# A minibinder for a Streptomyces PASTA domain-containing protein

The target is a PASTA domain-containing protein from Streptomyces.

Target sequence: MSAILIGAAGCGLGDQDARSAPKPPPSPTAPFTKDAVANEVGAAADASGLPPGDDSTAGMPEGDWRTCVAPWMADAPAADAADGFAATVKALRKQGWKLTTSHAEQDVTFRTLTKRGWKVYARHYAMDGFGTEQPVSLTAVKNGCELPEEIKGDFQDTL

Starting binder: NNEVPITEEHLKTINEYIKELKELYAELEELKKKNIGALILILEFFRMIKRMIKALREAIKKGRVDPEVLKKAKRRINLFKKNIEKMKAQ

Co-folded model of the target and the binder:
């Protein structure tokens, strides 16, 4: 009896290209995952002239929350930041995000947008007179996400 | 641009604000260690504080300042203090 023949029958399925398999095509019925949300936010920001965002969770707690939080933050040139932020919000609305909060307090502009159980907390810190770059934040959180203690207080419509 | 030559009073104010910003940075470092529920906001505040200190130091080096920037710095420092008190109350 040769167990080797049985084992050898299973070896032919692997190939060198498995890790580079094509992504499934986008569709309206596809899951609205963190990666899909991050791609929509990043594409809207890029199309609006904002620089590439930092979407890293490095230095934050490990855990399942990483599937339901999509961070995004950039330092935008001051000459472009306000217009780029406004254009990003507009682009997100064209992609089906609903604007639910529009508020400004001193030098901070807040926008909150929702889509398919996700919320983007958009903030622009004008900081005129404090250099040539202004922070923009477009962090998304899934409704009902169990957030670690370290970030529970981060997601708010005002300061 | 509304920059004016720095007076002695401006220099005193700028140095006071730089000192206050450094103290707030240190407070935020301590709050970060205690995991008080505002980690991303603390990191954003670090970016803002560093930028404010750099701009205030550049004003000293240049010998010129926009008085509206000093008003904005005072307001932002007060907002940092308010937010730090909120963080401590959690």
């Amino acid at each position: 009896m040769s167990a080797i023949l049985i084992g050898a029958a299973g070896c032919g399925l692997g190939d060198q290209d498995a890790r580079s398999a094509p992504k499934p095509p986008p569709s309206p019925t596809a899951p609205f995952t963190k990666d899909a949300v991050a791609n929509e936010v990043g594409a809207a920001a890029d199309a609006s002239g904002l620089p590439p965002g930092d979407d890293s969770t490095a230095g934050m707690p490990e855990g399942d929350w990483r599937t339901c939080v999509a961070p995004w933050m950039a330092d935008a040139p001051a000459a472009d930041a306000a217009d780029g932020f406004a254009a990003t919000v507009k682009a997100l609305r064209k992609q089906g995000w609903k604007l639910t909060t529009s508020h400004a307090e001193q030098d901070v502009t807040f926008r909150t947008l929702t889509k398919r159980g996700w919320k983007v907390y958009a903030r622009h810190y004008a900081m005129d007179g404090f250099g040539t770059e202004q922070p923009v934040s477009l962090t998304a959180v899934k409704n009902g996400c169990e957030l670690p203690e370290e970030i529970k207080g981060d997601f708010q419509d005002t300061l | 641009n509304n920059e004016v030559p720095i007076t002695e009073e401006h220099l005193k104010t700028i140095n006071e604000y730089i000192k206050e910003l450094k103290e707030l940075y240190a407070e935020l470092e301590e709050l970060k260690k205690k995991n008080i529920g505002a980690l991303i906001l603390i990191l954003e505040f670090f970016r803002m504080i560093k930028r404010m200190i750099k701009a205030l130091r550049e004003a000293i080096k240049k010998g010129r300042v926009d008085p509206e920037v000093l008003k904005k710095a005072k307001r932002r420092i007060n907002l940092f203090k308010k937010n730090i008190e909120k963080m401590k109350a959690q």

None of these binders has been made or tested, so every structure and binding outcome is a prediction.

## Around the target's F130 loop

The first candidate substitutes K72E in the binder's helix 3, and predicted binding deteriorates. The lysine rests against target F130. Glutamate keeps that contact but lies beside target D128 and close to D107, and the binder repositions. Repulsion between acids is the likely cause.

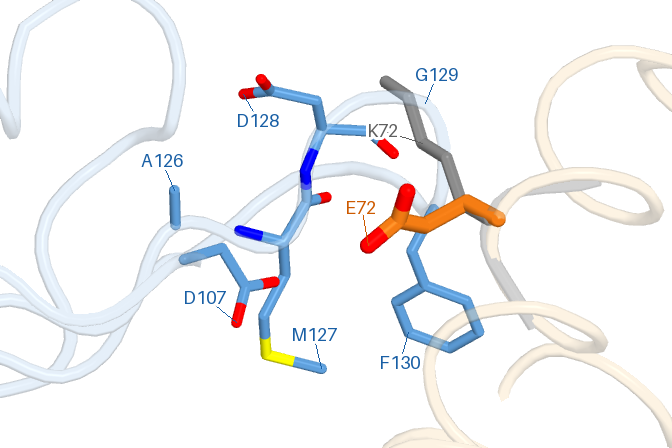
K72E near target D107, D128 and F130, with the old binder overlaid on the new pose, the old side chain gray, the new one orange and target residues blue. These views use one predicted model apiece and draw its polar contacts as dashes; the description keeps to bonds found in a majority of the models.

The R51G variant, in helix 2, is predicted to engage the target less strongly than the parent sequence. Arginine forms salt bridges with target D75 and E133 and leans on F130, whereas glycine only grazes F130. The site is probably left underfilled, and glycine also tends to destabilize helices.

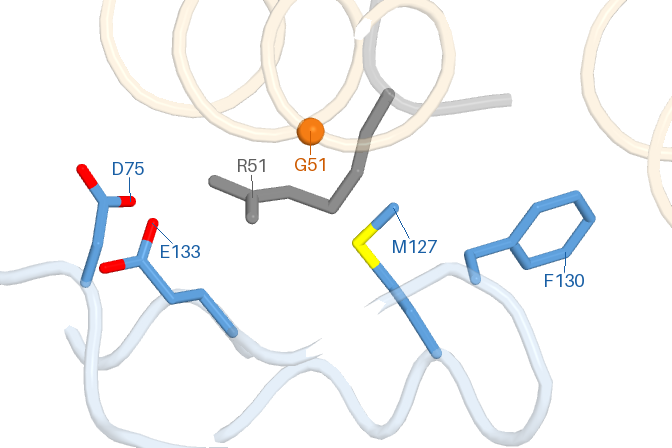
R51G with target D75, F130 and E133.

Per the model, V69K in helix 3 probably impairs recognition severely. Valine covers target G129 and F130, but lysine lies along D128 and G129, away from the ring. Binder K72 also leaves F130, pairing with D128. That new salt bridge apparently cannot repay the lost nonpolar cover.

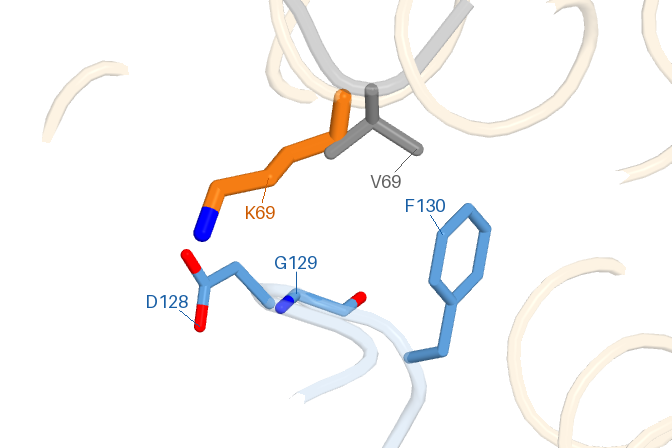
V69K with target D128, G129 and F130.

Once R51I is introduced, the binder is predicted to bind much more tightly. Isoleucine gives up arginine's salt bridges and nestles among target M127, F130 and P135, while binder L43 and R47 reach target S56. Taken with the glycine result, this suggests that the site needs filling and prefers nonpolar bulk to charge. R51I enters the parent sequence.

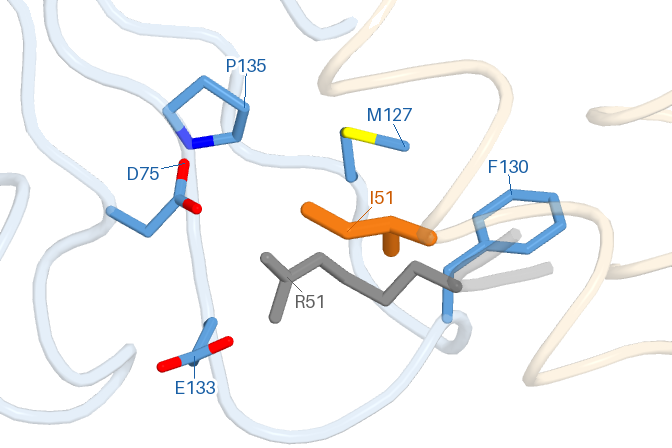
R51I with target D75, M127, F130, E133 and P135.

## The binder's C-terminal end and helix 2

In terms of predicted binding, Q90L is neither a gain nor a loss. The terminal glutamine touches target P148, and leucine finds no lasting partner. The chain end seems to contribute little, and Q90 stays.

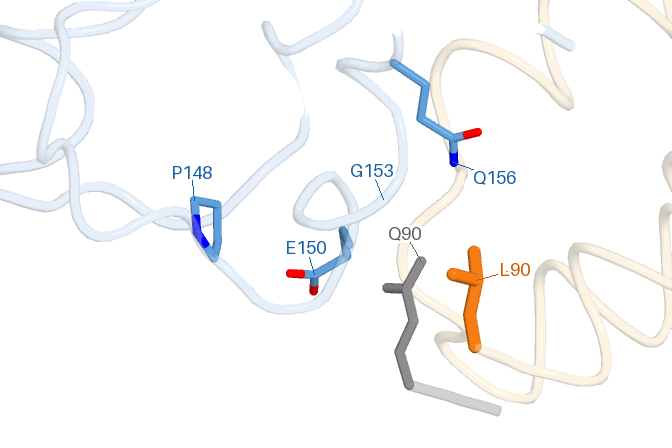
Q90L with target P148, E150 and Q156.

With K82E, late in helix 3, predicted binding holds steady. Lysine only brushes target D157, and glutamate makes no consistent contact. The binder moves and loses contacts with target W65, at no evident cost. The parent sequence keeps K82.

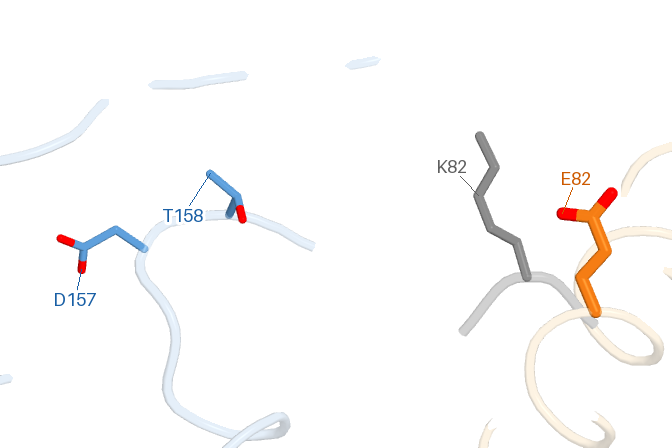
K82E with target D157 and T158.

The variant combining M48A in helix 2 with K86N in helix 3 is predicted to engage the target more strongly than the parent sequence. Methionine spans target Y125 and M127, while alanine touches only M127. Asparagine gives up lysine's salt bridges to target D154 and D157 and just reaches L159. The binder resettles, and its G37 gains backbone hydrogen bonds to target G153 and D154. That new fit may explain the gain, but neither substitution can be credited alone. Both are carried forward.

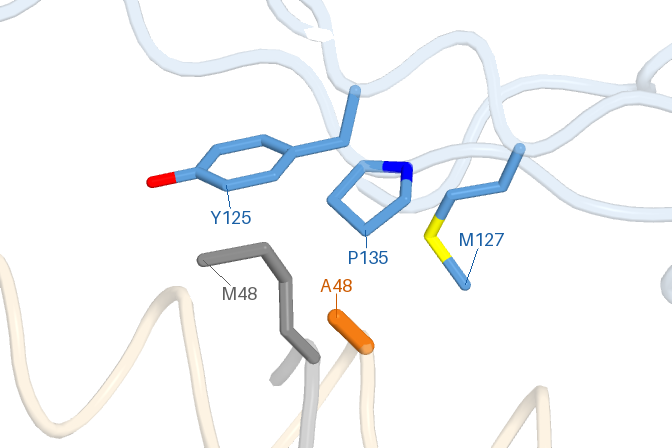
M48A with target Y125, M127 and P135.

## Helix 2 against the target's strands

The model suggests that A48S impairs recognition. Serine touches target M127 just as alanine does, so the local contacts explain little. A hydroxyl may be unwelcome against that nonpolar side chain, and serine is a poorer helix former.

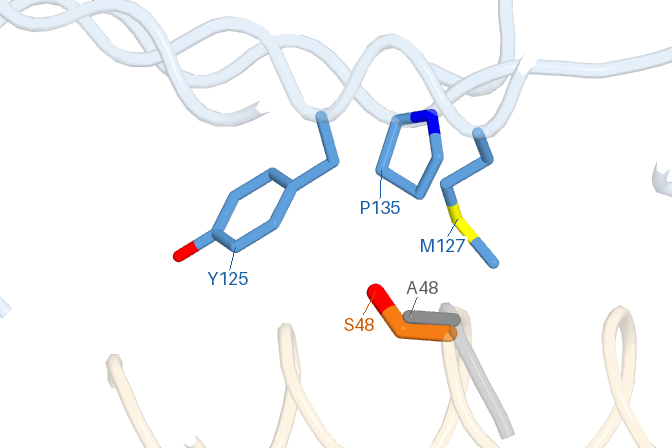
A48S with target Y125, M127 and P135.

Once F45E and M52I are introduced together, the modelled binder becomes far weaker. Phenylalanine lies against target Y125 and L159, whereas glutamate hardly reaches Y125. Isoleucine retains methionine's partners, target M127 and F130. The binder shifts and loses the G37 backbone bonds. I suspect the acid in a hydrophobic site, although M52I cannot be cleared.

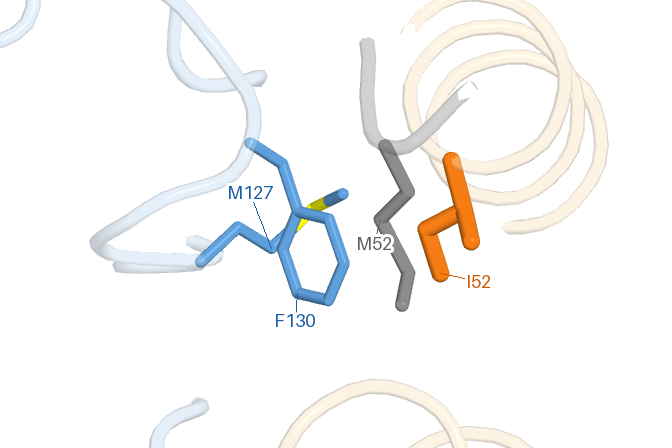
M52I with target M127 and F130.

For predicted binding, A48Q is a step backward. Glutamine adds target Y125 to alanine's M127 contact, but binder I40, L41 and L43 each lose a contact. Both a small and a large polar replacement fare worse, so position 48 seems to prefer a nonpolar group.

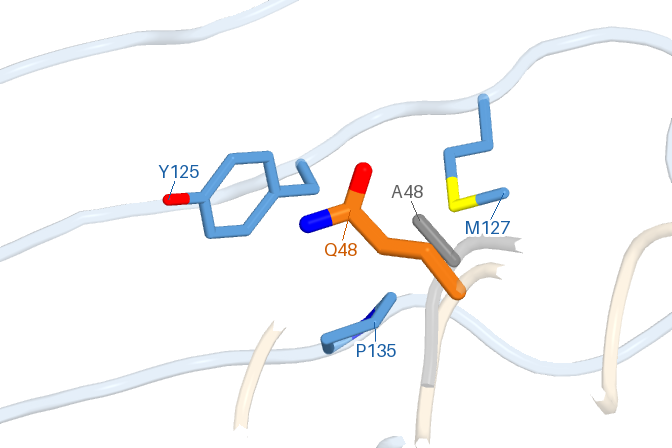
A48Q with target Y125, M127 and P135.

The takeaway for E44D is that predicted binding deteriorates sharply. Glutamate forms a salt bridge with target R123, hydrogen-bonds to Y125 and S137, and lies against M73. Aspartate keeps the polar bonds but loses M73, and the binder moves, breaking the G37 backbone bonds. With one methylene less, the side chain probably reaches its partners only by pulling the binder out of place.

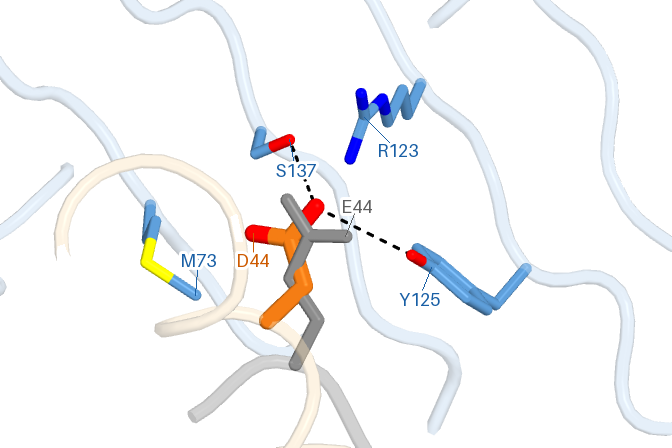
E44D with target M73, R123, Y125 and S137.

## The binder's loop and the flanks of the interface

The A38R variant, in the loop before helix 2, is predicted to engage the target more strongly than the parent sequence. Alanine offers only a backbone hydrogen bond to target E150. Arginine keeps it, bonds to the backbone of G153 and forms a salt bridge with D154. These additions apparently outweigh the nearby positive charge of target R123, and A38R is retained.

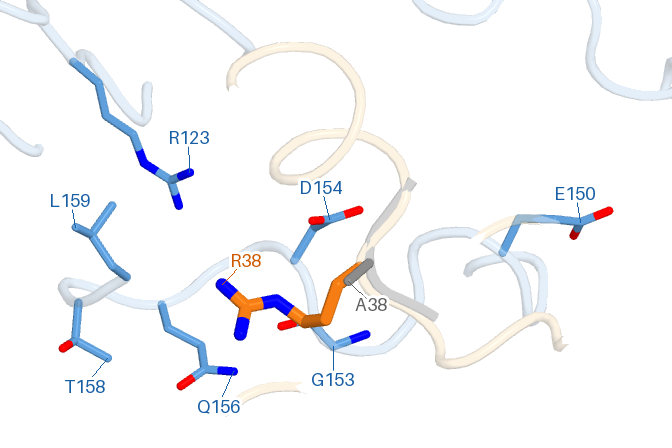
A38R with target R123, E150, G153 and D154.

Per the model, N83F in helix 3 probably hurts recognition. Asparagine hydrogen-bonds to target Q106, while phenylalanine finds no stable partner, and binder R76 loses its own bond to Q106. The ring seems to remove polar contacts without burying anything in return.

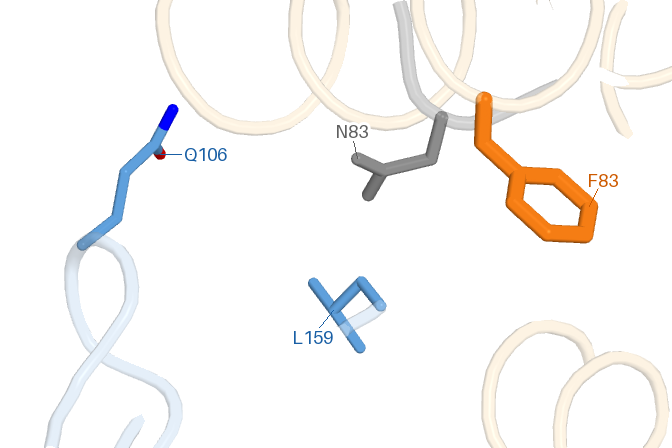
N83F with target Q106 and L159.

With F45Q and R47K introduced in helix 2, the binder is expected to bind more weakly. Glutamine trades phenylalanine's nonpolar contacts with target Y125 and L159 for a hydrogen bond to Y125. Lysine keeps arginine's salt bridge to target D75 but loses the one to D54, along with the A74 contact. Either substitution could be responsible.

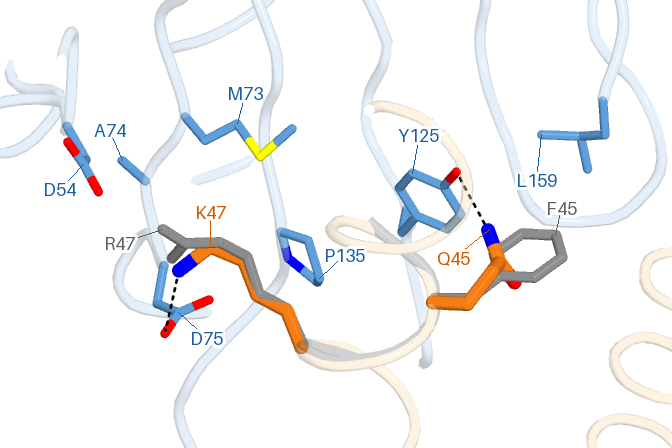
F45Q and R47K with target D54, D75, Y125 and L159.

In terms of predicted binding, R76F in helix 3 improves on the parent sequence. Arginine hydrogen-bonds to target Q106 and pairs with D107. Phenylalanine lies against D107 and M127, while binder R75 takes over the D107 salt bridge and K72 pairs with target D128. The likely benefit is extra hydrophobic burial, with neighbors satisfying the acids. R76F is carried forward.

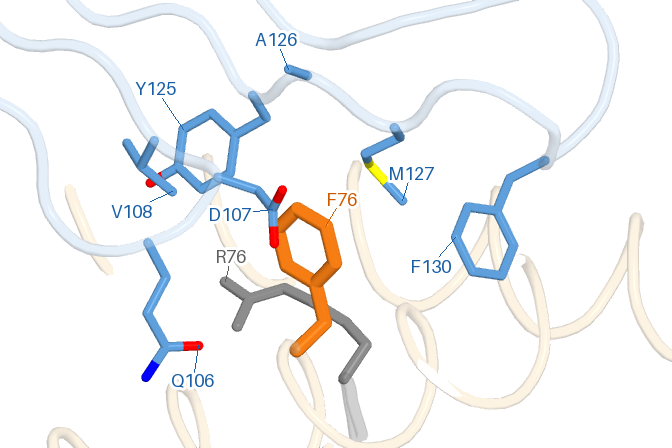
R76F with target Q106, D107 and M127.

For K72I, predicted binding is essentially unchanged. Isoleucine loses lysine's D128 salt bridge but still touches target D128 and F130, and binder F76 gains contacts with target V108 and Y125. The position seems to tolerate a neutral side chain, though not the acid tried earlier. K72 stays.

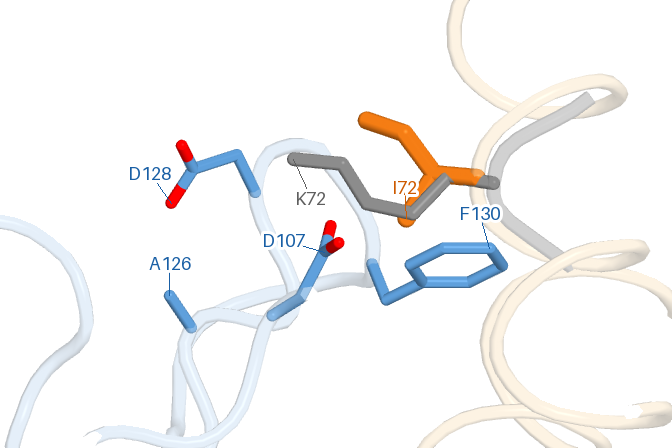
K72I with target D107, D128 and F130.

The variant pairing F45Y with R47K is predicted to engage the target less strongly than the parent sequence. Tyrosine keeps phenylalanine's contact with target Y125 but loses L159, and lysine again misses target D54. R47K is common to this candidate and the F45Q one, but so is the lost L159 contact, so the causes cannot be separated.

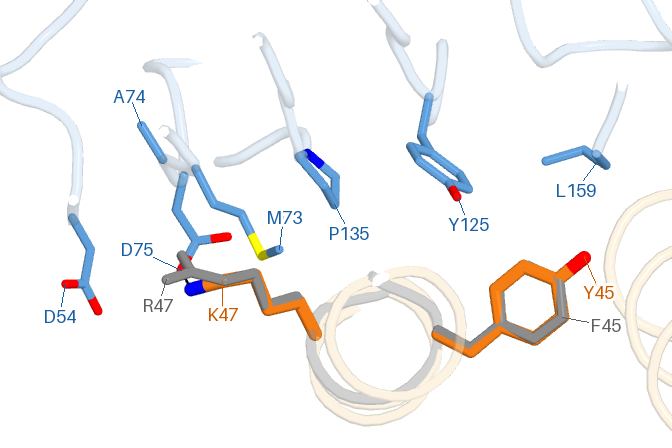
F45Y and R47K with target D54, D75, Y125 and L159.

## What the target wants from a binder

The best design carries A38R, M48A, R51I, R76F and K86N. It is predicted to bind far better than the starting binder, with a confidently modelled interface.

Final binder: NNEVPITEEHLKTINEYIKELKELYAELEELKKKNIGRLILILEFFRAIKIMIKALREAIKKGRVDPEVLKKAKRFINLFKKNIENMKAQ

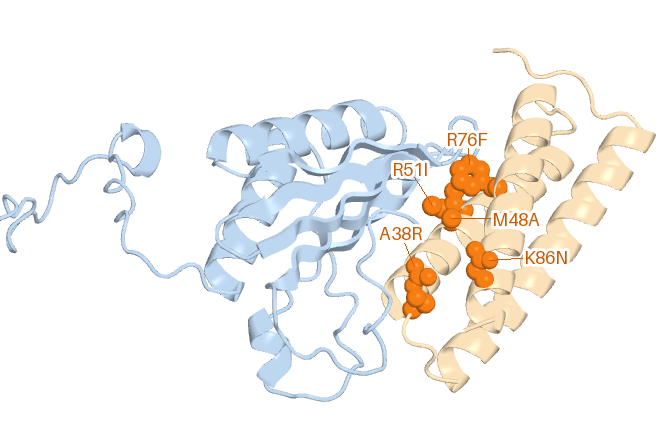
The final complex, with the target pale blue, the binder pale orange and side chains that differ from the start shown as orange spheres.

The predictions favor nonpolar cover over target M127 and F130, supplied by binder A48, I51, M52, V69 and F76. They also favor a full-length glutamate at binder position 44, reaching target R123, Y125 and S137. The binder's loop and the start of helix 2, positions 37 to 41, hold the target's E150 to D154 stretch through backbone hydrogen bonds, reinforced by arginine at 38.

Binder F45, against target Y125 and L159, and R47, between target D54 and D75, look worth keeping, although neither is ever substituted alone. Binder positions 82 and 90 tolerate the substitutions tried, and 72 accepts lysine or isoleucine.

On the binder, the predictions argue against an acid at 72, lysine at 69, glycine at 51, polar residues at 48, a shortened acid at 44 and an aromatic ring at 83.